Sequence changes in a nanobody designed against ClpS

The target is the ATP-dependent Clp protease adapter protein ClpS from Planctomycetota.

Target sequence: MSVPQIAAPAKENEAARREKPRRAPRYRVLLHNDHVTPMDFVVAMLLRHFHKTEHEAQRLTWEAHTRKVSLIAVLPLEQAEFRVAQVHAIARPRKFPLTLTYEPEE

Starting nanobody, numbered sequentially rather than by an antibody scheme: QVQLQESGGGLVQPGGSLRLSCAASGSTSGIFFIGWYRQVPGKERELVATIFDSGSKLFADSARGRFTISRGNAKNTVYLQMNNLKPEDTAVYYCWSYDDYLKDPYTWGQGTQVTVSS

Here is the predicted structure of the unmutated complex.
């Protein structure tokens, strides 16, 4: 029997049937190369907002520089959205075209 | 506020050396990195070298093996040691600093001219 739409309602049942955080969707966060953003600024963003070690931050920055893109993190959607927004909010007022994107992991 | 003063530029013959200084003053305790960039007229500024508060360093390919970067004992001065200088190193050299805890998080210096000529 379908649960009464309002009493055990579609929303309540939808929440109960909704994804349990058993396999929270993961998102690949990508750092894209550009010719304007200073590389030391990019390293700083990875250190402060993605909590990379110094070696990792430099490697990921150089990888983006040489291969046009680097995979910097795999995160749940909310975290990917939040950290990408933080970096963009710092970069855009300074006219840095630094671009991070995120896409579902499979 | 952070203020940066470059010094040490000048005229040098090919093969020579110069040491540039970037002295930071003002609210300097939170500076995350100081980087050196250079600019040839008509071209964009390009990275030369950066030193982070941890002591970690980042170098452009053109600087590898010839330039070193270090922090002075007072920690508010960063040095760029340039060895085996070549005519293509002729440029205005700028330092810049970054501290994400400041209202204005980054500052550029005024620049110092380096000229390498035969």
């Amino acid at each position: 029997m379908s649960v009464p739409q309002i009493a055990a309602p579609a929303k309540e049942n939808e929440a109960a049937r909704r994804e349990k955080p058993r396999r929270a969707p993961r998102y690949r966060v990508l750092l894209h190369n550009d010719h304007v953003t200073p590389m030391d600024f990019v390293v700083a963003m990875l250190l402060r907002h993605f909590h990379k070690t110094e070696h990792e931050a430099q490697r990921l920055t150089w990888e983006a520089h040489t291969r046009k893109v680097s995979l910097i993190a795999v995160l749940p959607l909310e975290q990917a959205e939040f950290r990408v927004a933080q970096v963009h909010a710092i970069a855009r007022p300074r006219k840095f075209p630094l671009t991070l994107t995120y896409e579902p992991e499979e | 506020q952070v203020q940066l003063q470059e010094s040490g530029g000048g005229l040098v013959q090919p093969g020579g050396s110069l040491r540039l200084s970037c002295a930071a003053s003002g609210s300097t305790s939170g500076i995350f990195f100081i980087g050196w960039y250079r600019q040839v007229p008509g071209k964009e500024r390009e990275l030369v070298a950066t030193i982070f508060d941890s002591g970690s360093k980042l170098f452009a390919d053109s600087a590898r093996g010839r330039f070193t970067i270090s922090r002075g004992n007072a920690k508010n001065t960063v040095y760029l040691q340039m060895n085996n200088l070549k005519p293509e190193d002729t440029a205005v050299y700028y330092c810049w600093s970054y501290d994400d805890y400041l209202k204005d998080p980054y500052t550029w210096g005024q620049g110092t001219q380096v000229t390498v000529s035969s």

All structures and binding outcomes described here come from computation, and none has been measured.

Trial 1 applies F32→W/F33→H to the starting design and is predicted to be severely damaging. In the binder's CDR1, F32 lies against target A44 and R48, while F33 covers target D40, F41 and A44, all within a helix. The variant cannot be placed reliably on ClpS. Tryptophan may be too bulky or histidine too polar for this surface, but the pair does not separate these possibilities.

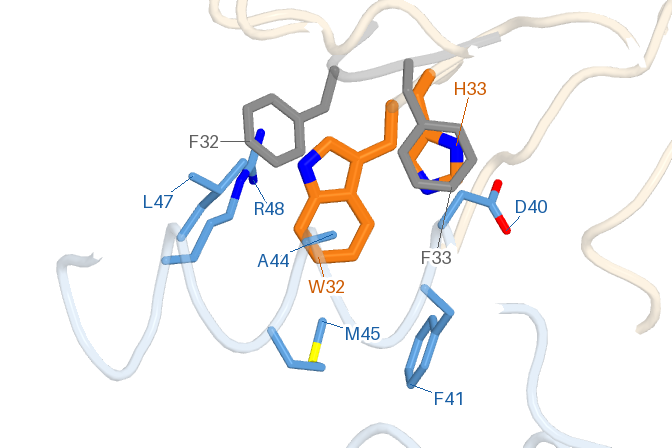
Binder F32→W/F33→H near target D40, F41, A44 and R48, with old side chains in gray, new ones in orange and target residues in blue. The close-ups each come from a single predicted structure, whose polar contacts are dashed; a bond that most other predictions lack is treated as absent in the text.

With S56→G/Y106→S, trial 2 is predicted to bind better than the start. In CDR2, S56 rests on target E54 and hydrogen-bonds to target Q58, whereas glycine only grazes E54. In CDR3, Y106 lies against target R94 and F96, whereas serine makes no lasting contact. Both positions lose interactions, so the contacts do not explain the gain. This design becomes the running best, and both changes are carried forward.

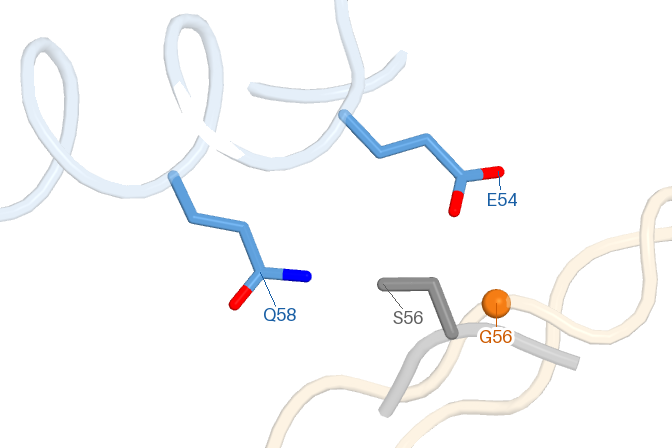
Binder S56→G beside target E54 and Q58.

Trial 3, L58→Q/W96→L, is predicted to bind far worse than the running best. Binder L58 in CDR2 contacts target D40 and Q58. Binder W96 in CDR3 sits against target P38, D40, F41 and F96 and hydrogen-bonds to D40. Leucine offers neither the broad ring nor the hydrogen-bond donor of tryptophan, which may be why no dependable complex emerges, although the polar glutamine could also contribute.

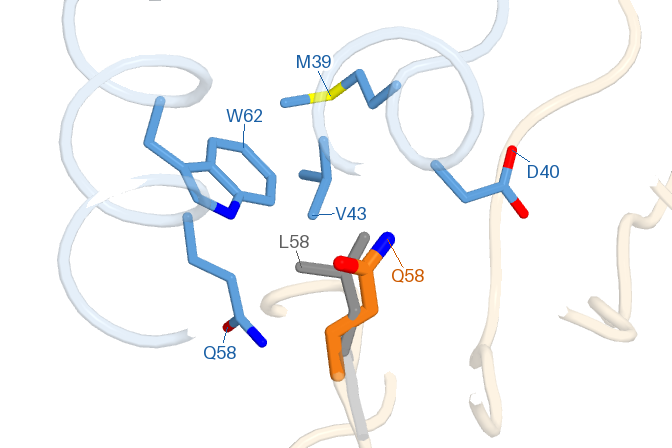
Binder L58→Q among target M39, D40, V43, Q58 and W62.

In trial 4, G56→H/D100→Q is predicted to be highly damaging. Binder G56 makes only glancing contact with target E54, and D100 in CDR3 forms a salt bridge with target R48. The variant's position on the target is uncertain. Glutamine removes the charge that pairs with the arginine, and histidine puts a ring where there was no side chain; either could be responsible.

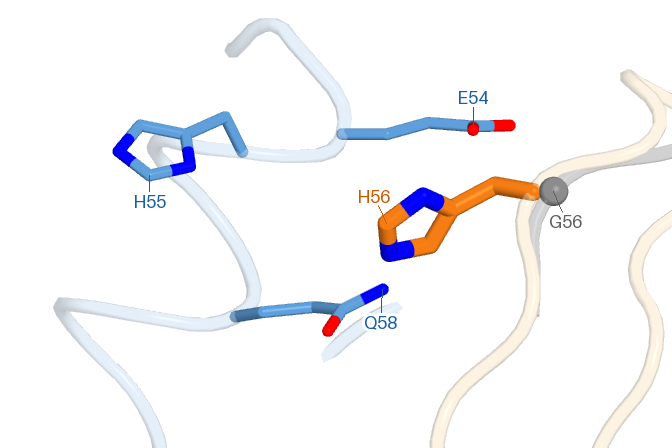
Binder G56→H with target E54, H55 and Q58.

Trial 5 introduces G35→H/W96→N, and the variant is predicted to bind much worse. Binder G35 in CDR1 just reaches target D40, the aspartate to which binder W96 hydrogen-bonds. Histidine may crowd this spot, while asparagine is probably too small to replace the tryptophan against target P38, F41 and F96. No convincing arrangement of the two chains is found.

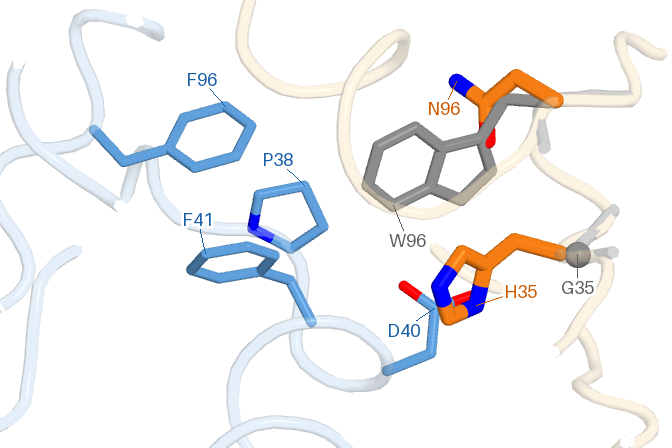
Binder G35→H/W96→N facing target P38, D40, F41 and F96.

The changes of trial 6, G56→T/L58→V, are predicted to be strongly damaging. In the running best, binder G56 skims target E54 and binder L58 meets target D40 and Q58, but the variant has no well-defined binding mode. Both new side chains branch next to the backbone, which may strain this part of CDR2, and valine also has less reach than leucine.

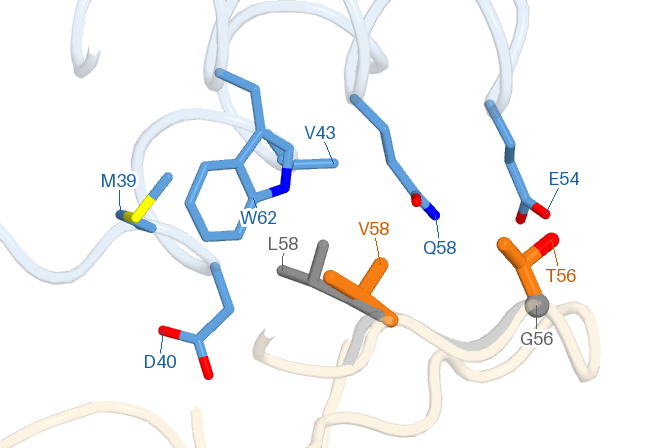
Binder G56→T/L58→V near target M39, D40, E54, Q58 and W62.

Trial 7 combines F32→W/Y98→N and is predicted to bind far worse. Binder F32 lies on target A44, L47 and R48, and Y98 in CDR3 lies on target F41 and M45. Asparagine would cover less of that nonpolar patch, though the complex is too uncertain to show new contacts. F32→W also features in trial 1, which casts suspicion on the larger ring without isolating its effect.

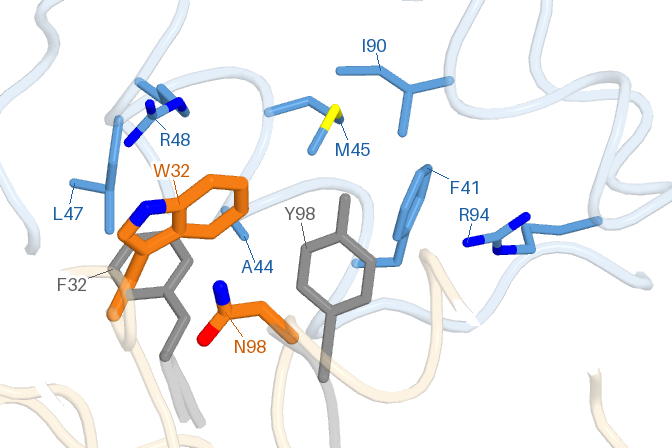
Binder F32→W/Y98→N alongside target F41, A44, M45, L47 and R48.

For trial 8, F33→R/Y101→E is predicted to be very damaging. Before the changes, binder F33 covers target D40, F41 and A44, and Y101 in CDR3 hydrogen-bonds to target R48. Afterwards the nanobody cannot be positioned with confidence. Each new charge might seem to complement a target neighbour, D40 or R48, but any such attraction apparently fails to make up for the aromatic side chains removed.

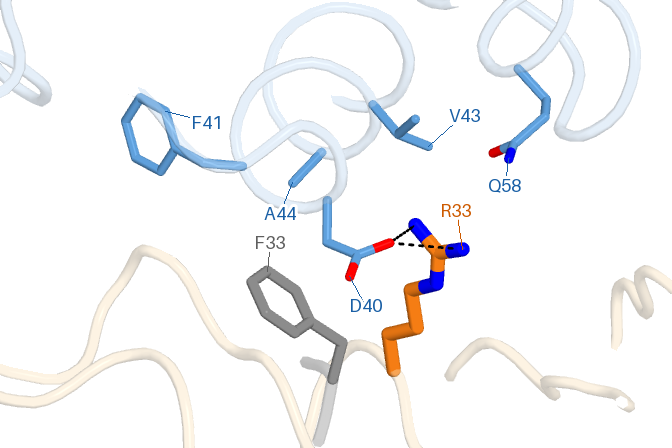
Binder F33→R next to target D40, F41, V43 and A44.

In trial 9, L58→M/L102→R is predicted to be advantageous. Binder M58 keeps the leucine's contacts with target D40 and Q58 and adds target M39, V43 and W62, suggesting that a longer, flexible nonpolar chain fits this largely hydrophobic patch well. In CDR3, R102 brushes target R94, where L102 had no persistent contact. Methionine is the likelier source of the gain, but neither change is tested alone. Both pass into the new running best.

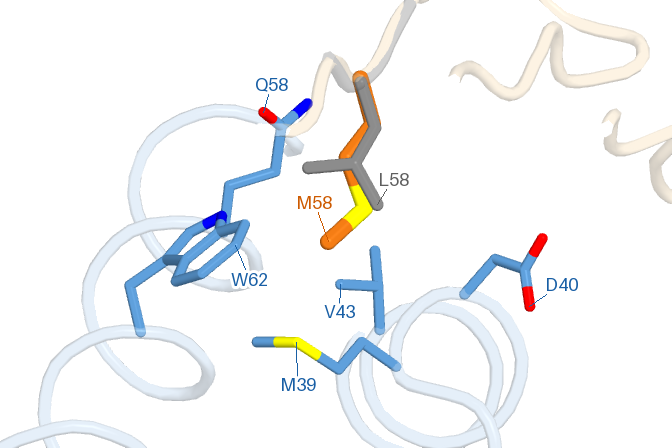
Binder L58→M with target M39, D40, V43, Q58 and W62.

Trial 10, F33→N/Y98→E, is predicted to bind much worse than this running best. Binder Y98 now spans target F41, M45, I90 and R94, and binder F33 still covers target D40, F41 and A44. Exchanging both rings for smaller polar groups probably leaves target F41 poorly covered, and the variant yields no trustworthy complex.

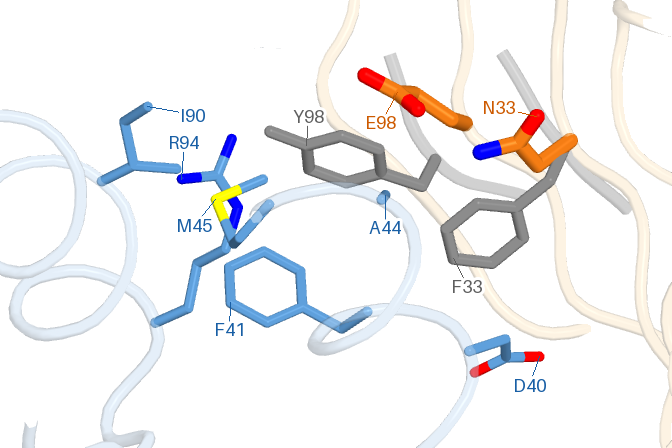
Binder F33→N/Y98→E near target D40, F41, A44, M45, I90 and R94.

S54→D/Y98→A, in trial 11, is predicted to be severely damaging. S54 in the binder's CDR2 hydrogen-bonds to target E54, so aspartate would bring like charges together. Alanine removes the ring that extends from target F41 and M45 to I90 and R94. Repulsion, lost packing or both could account for the absence of a reliable bound structure.

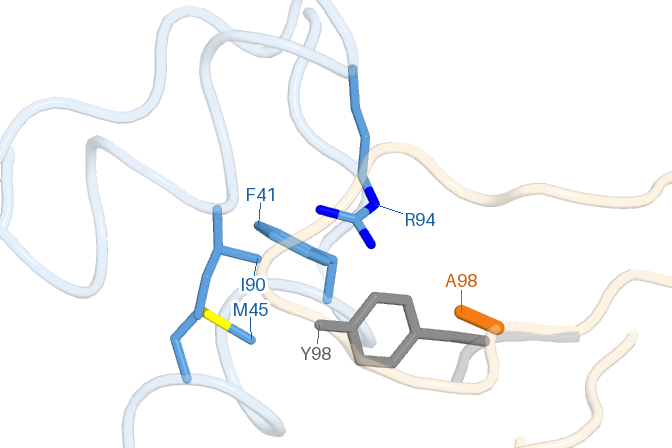
Binder Y98→A beside target F41, M45, I90 and R94.

Trial 12 makes F52→L/R102→W and is predicted to bind far worse. F52 in CDR2 presses against the nonpolar target residues V43 and L47, while binder R102 has only marginal contact with target R94. Where the variant would sit is unresolved. Leucine is still hydrophobic but may not fill the space of a flat ring; alternatively, a bulky tryptophan may disturb CDR3.

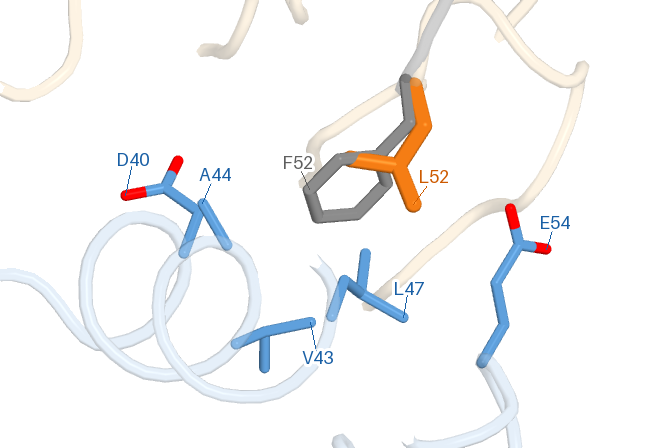
Binder F52→L among target D40, V43, A44, L47 and E54.

In trial 13, T50→I/S54→D is predicted to be highly damaging. Both original CDR2 residues offer a hydroxyl to a target carboxylate: T50 contacts and hydrogen-bonds to target D40, and S54 bonds to target E54. The isoleucine side chain cannot donate such a bond, and aspartate again sets acid against acid. These are plausible reasons why the variant lacks a clear placement on ClpS.

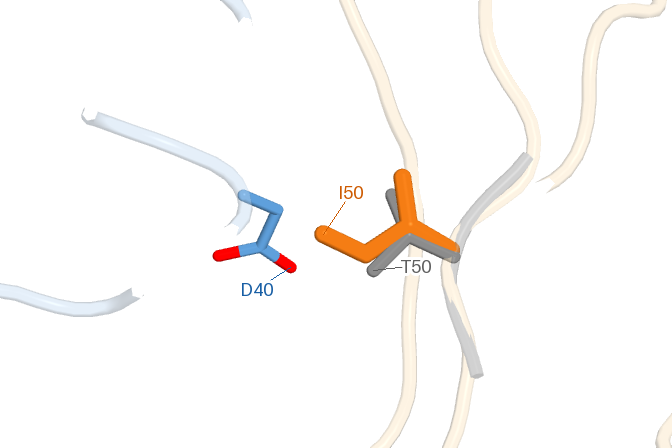
Binder T50→I next to target D40.

With F32→G/D100→E, trial 14 is predicted to bind much worse. Glycine strips away the binder ring that covers target A44, L47 and R48 and may loosen CDR1. Binder D100 both rests on target R48 and forms a salt bridge with it, and glutamate preserves the charge on a longer chain. Losing the ring is the more drastic change chemically, but there is no dependable complex in which to examine either.

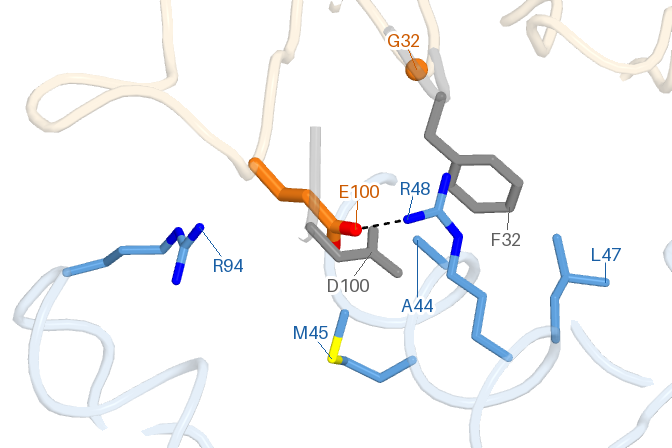
Binder F32→G/D100→E facing target A44, M45, L47, R48 and R94.

Trial 15 brings F33→R/Y98→H, a pair that is predicted to be strongly damaging. Binder F33 and Y98 both contact target F41 in the running best, whereas the variant's interface remains undefined. Histidine keeps a ring, though a smaller and more polar one, and arginine adds a charge over a partly nonpolar surface. As in trial 10, the result suggests that this region favors hydrophobic aromatic partners.

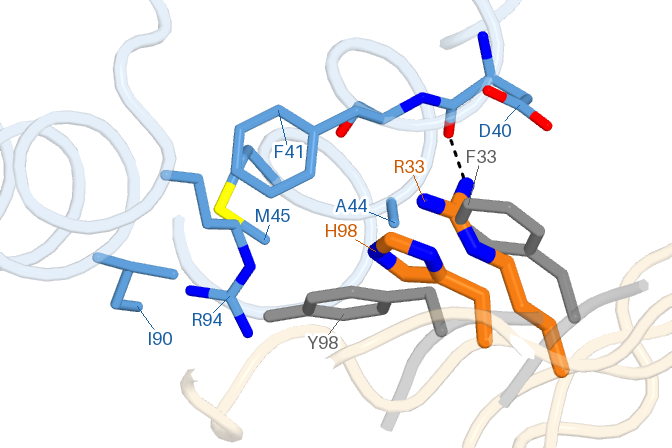
Binder F33→R/Y98→H with target D40, F41, A44, M45, I90 and R94.

The variant in trial 16, S54→G/Y101→F, is predicted to bind far worse. Glycine loses the hydrogen bond to target E54 and finds no steady replacement, while binder position 101 now has no regular target contact as either tyrosine or phenylalanine. Elsewhere, binder F52 gains contact with target D40, but framework Y37 loses its packing against target P38, and binder M58 loses target W62. The serine's bond may help to seat CDR2, although an indirect role for the tyrosine hydroxyl cannot be excluded.

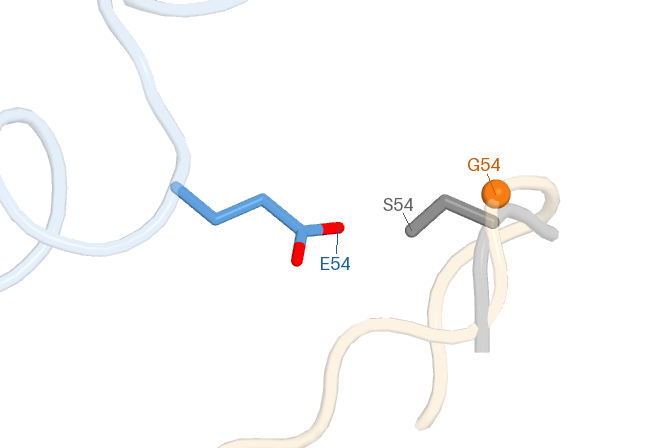
Binder S54→G beside target E54.

Trial 17, F32→T/F59→L, is predicted to be very damaging. Threonine is probably too short and polar to stand in for binder F32 across target A44, L47 and R48. F59 in CDR2 only skirts target W62, though it might also support the nanobody's own structure. The variant gives no credible bound arrangement, and the two effects remain unseparated.

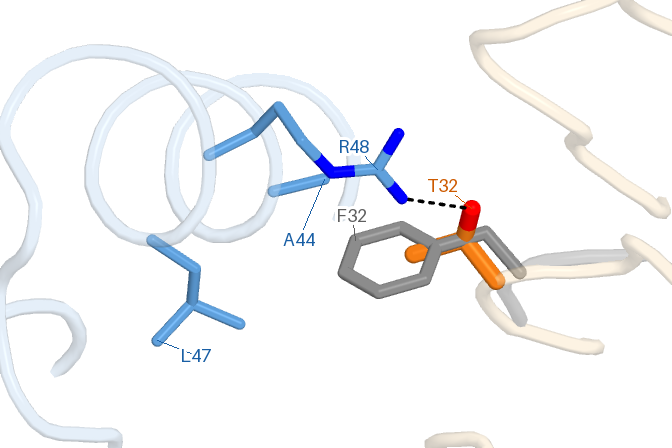
Binder F32→T near target A44, L47 and R48.

In trial 18, D100→E/P105→A is predicted to be advantageous. Binder E100 retains the salt bridge to target R48 without the aspartate's additional packing, and binder A105, like the proline, only grazes target R94. The contacts offer no clear reason for the gain, although a longer acid or a less constrained backbone might let CDR3 settle more comfortably. The result also points toward F32→G as the main problem in trial 14, which shares D100→E. Both changes are kept.

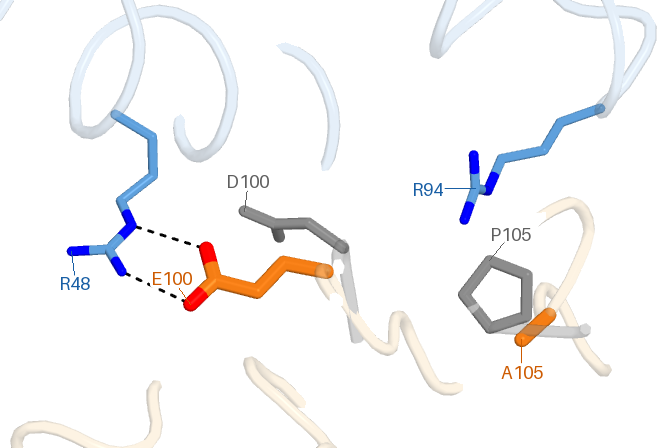
Binder D100→E/P105→A with target R48 and R94.

The best design overall is that of trial 18. It carries S56→G/L58→M/D100→E/L102→R/P105→A/Y106→S, has a confidently modelled interface, and is predicted to bind far better than the start.

Final sequence: QVQLQESGGGLVQPGGSLRLSCAASGSTSGIFFIGWYRQVPGKERELVATIFDSGGKMFADSARGRFTISRGNAKNTVYLQMNNLKPEDTAVYYCWSYDEYRKDASTWGQGTQVTVSS

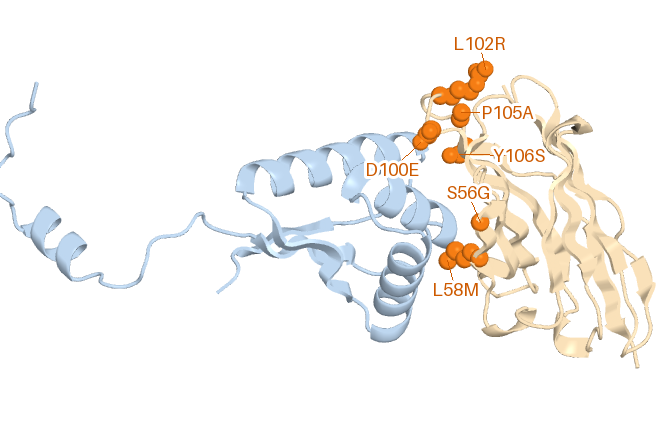
The whole final complex, with ClpS in pale blue, the nanobody in pale orange and side chains that differ from the start as orange spheres.

The predictions favor a binder that covers the helical target surface from M39 to R48 with aromatic side chains. Binder F32 lies on target A44, L47 and R48, F33 on target D40, F41 and A44, and F52 on target V43 and L47. From CDR3, W96 meets target P38, D40, F41 and F96, and Y98 reaches target F41, A44, M45, I90 and R94. Beside these rings, a flexible methionine at binder position 58 appears to suit target M39, V43 and W62.

The predictions also favor matching partners for the target's charges. Target D40 takes hydrogen bonds from binder Y37, T50 and W96, target E54 pairs with the small hydroxyl of binder S54, and target R48 pairs with an acid at binder position 100. Backbone hydrogen bonds link binder K57 to target Q58, and binder D99 and R102 to target R94. Small residues are predicted to be tolerated at binder positions 56, 105 and 106.

Designs are predicted to bind worse when they shrink the central rings or make them polar, enlarge binder F32, remove donors to target D40 or E54, or set an acid opposite target E54. Added bulk at binder G35 or G56, and glutamine or valine at binder position 58, also appear only in disfavored designs. Because every trial changes two residues together, these preferences for single positions remain inferences.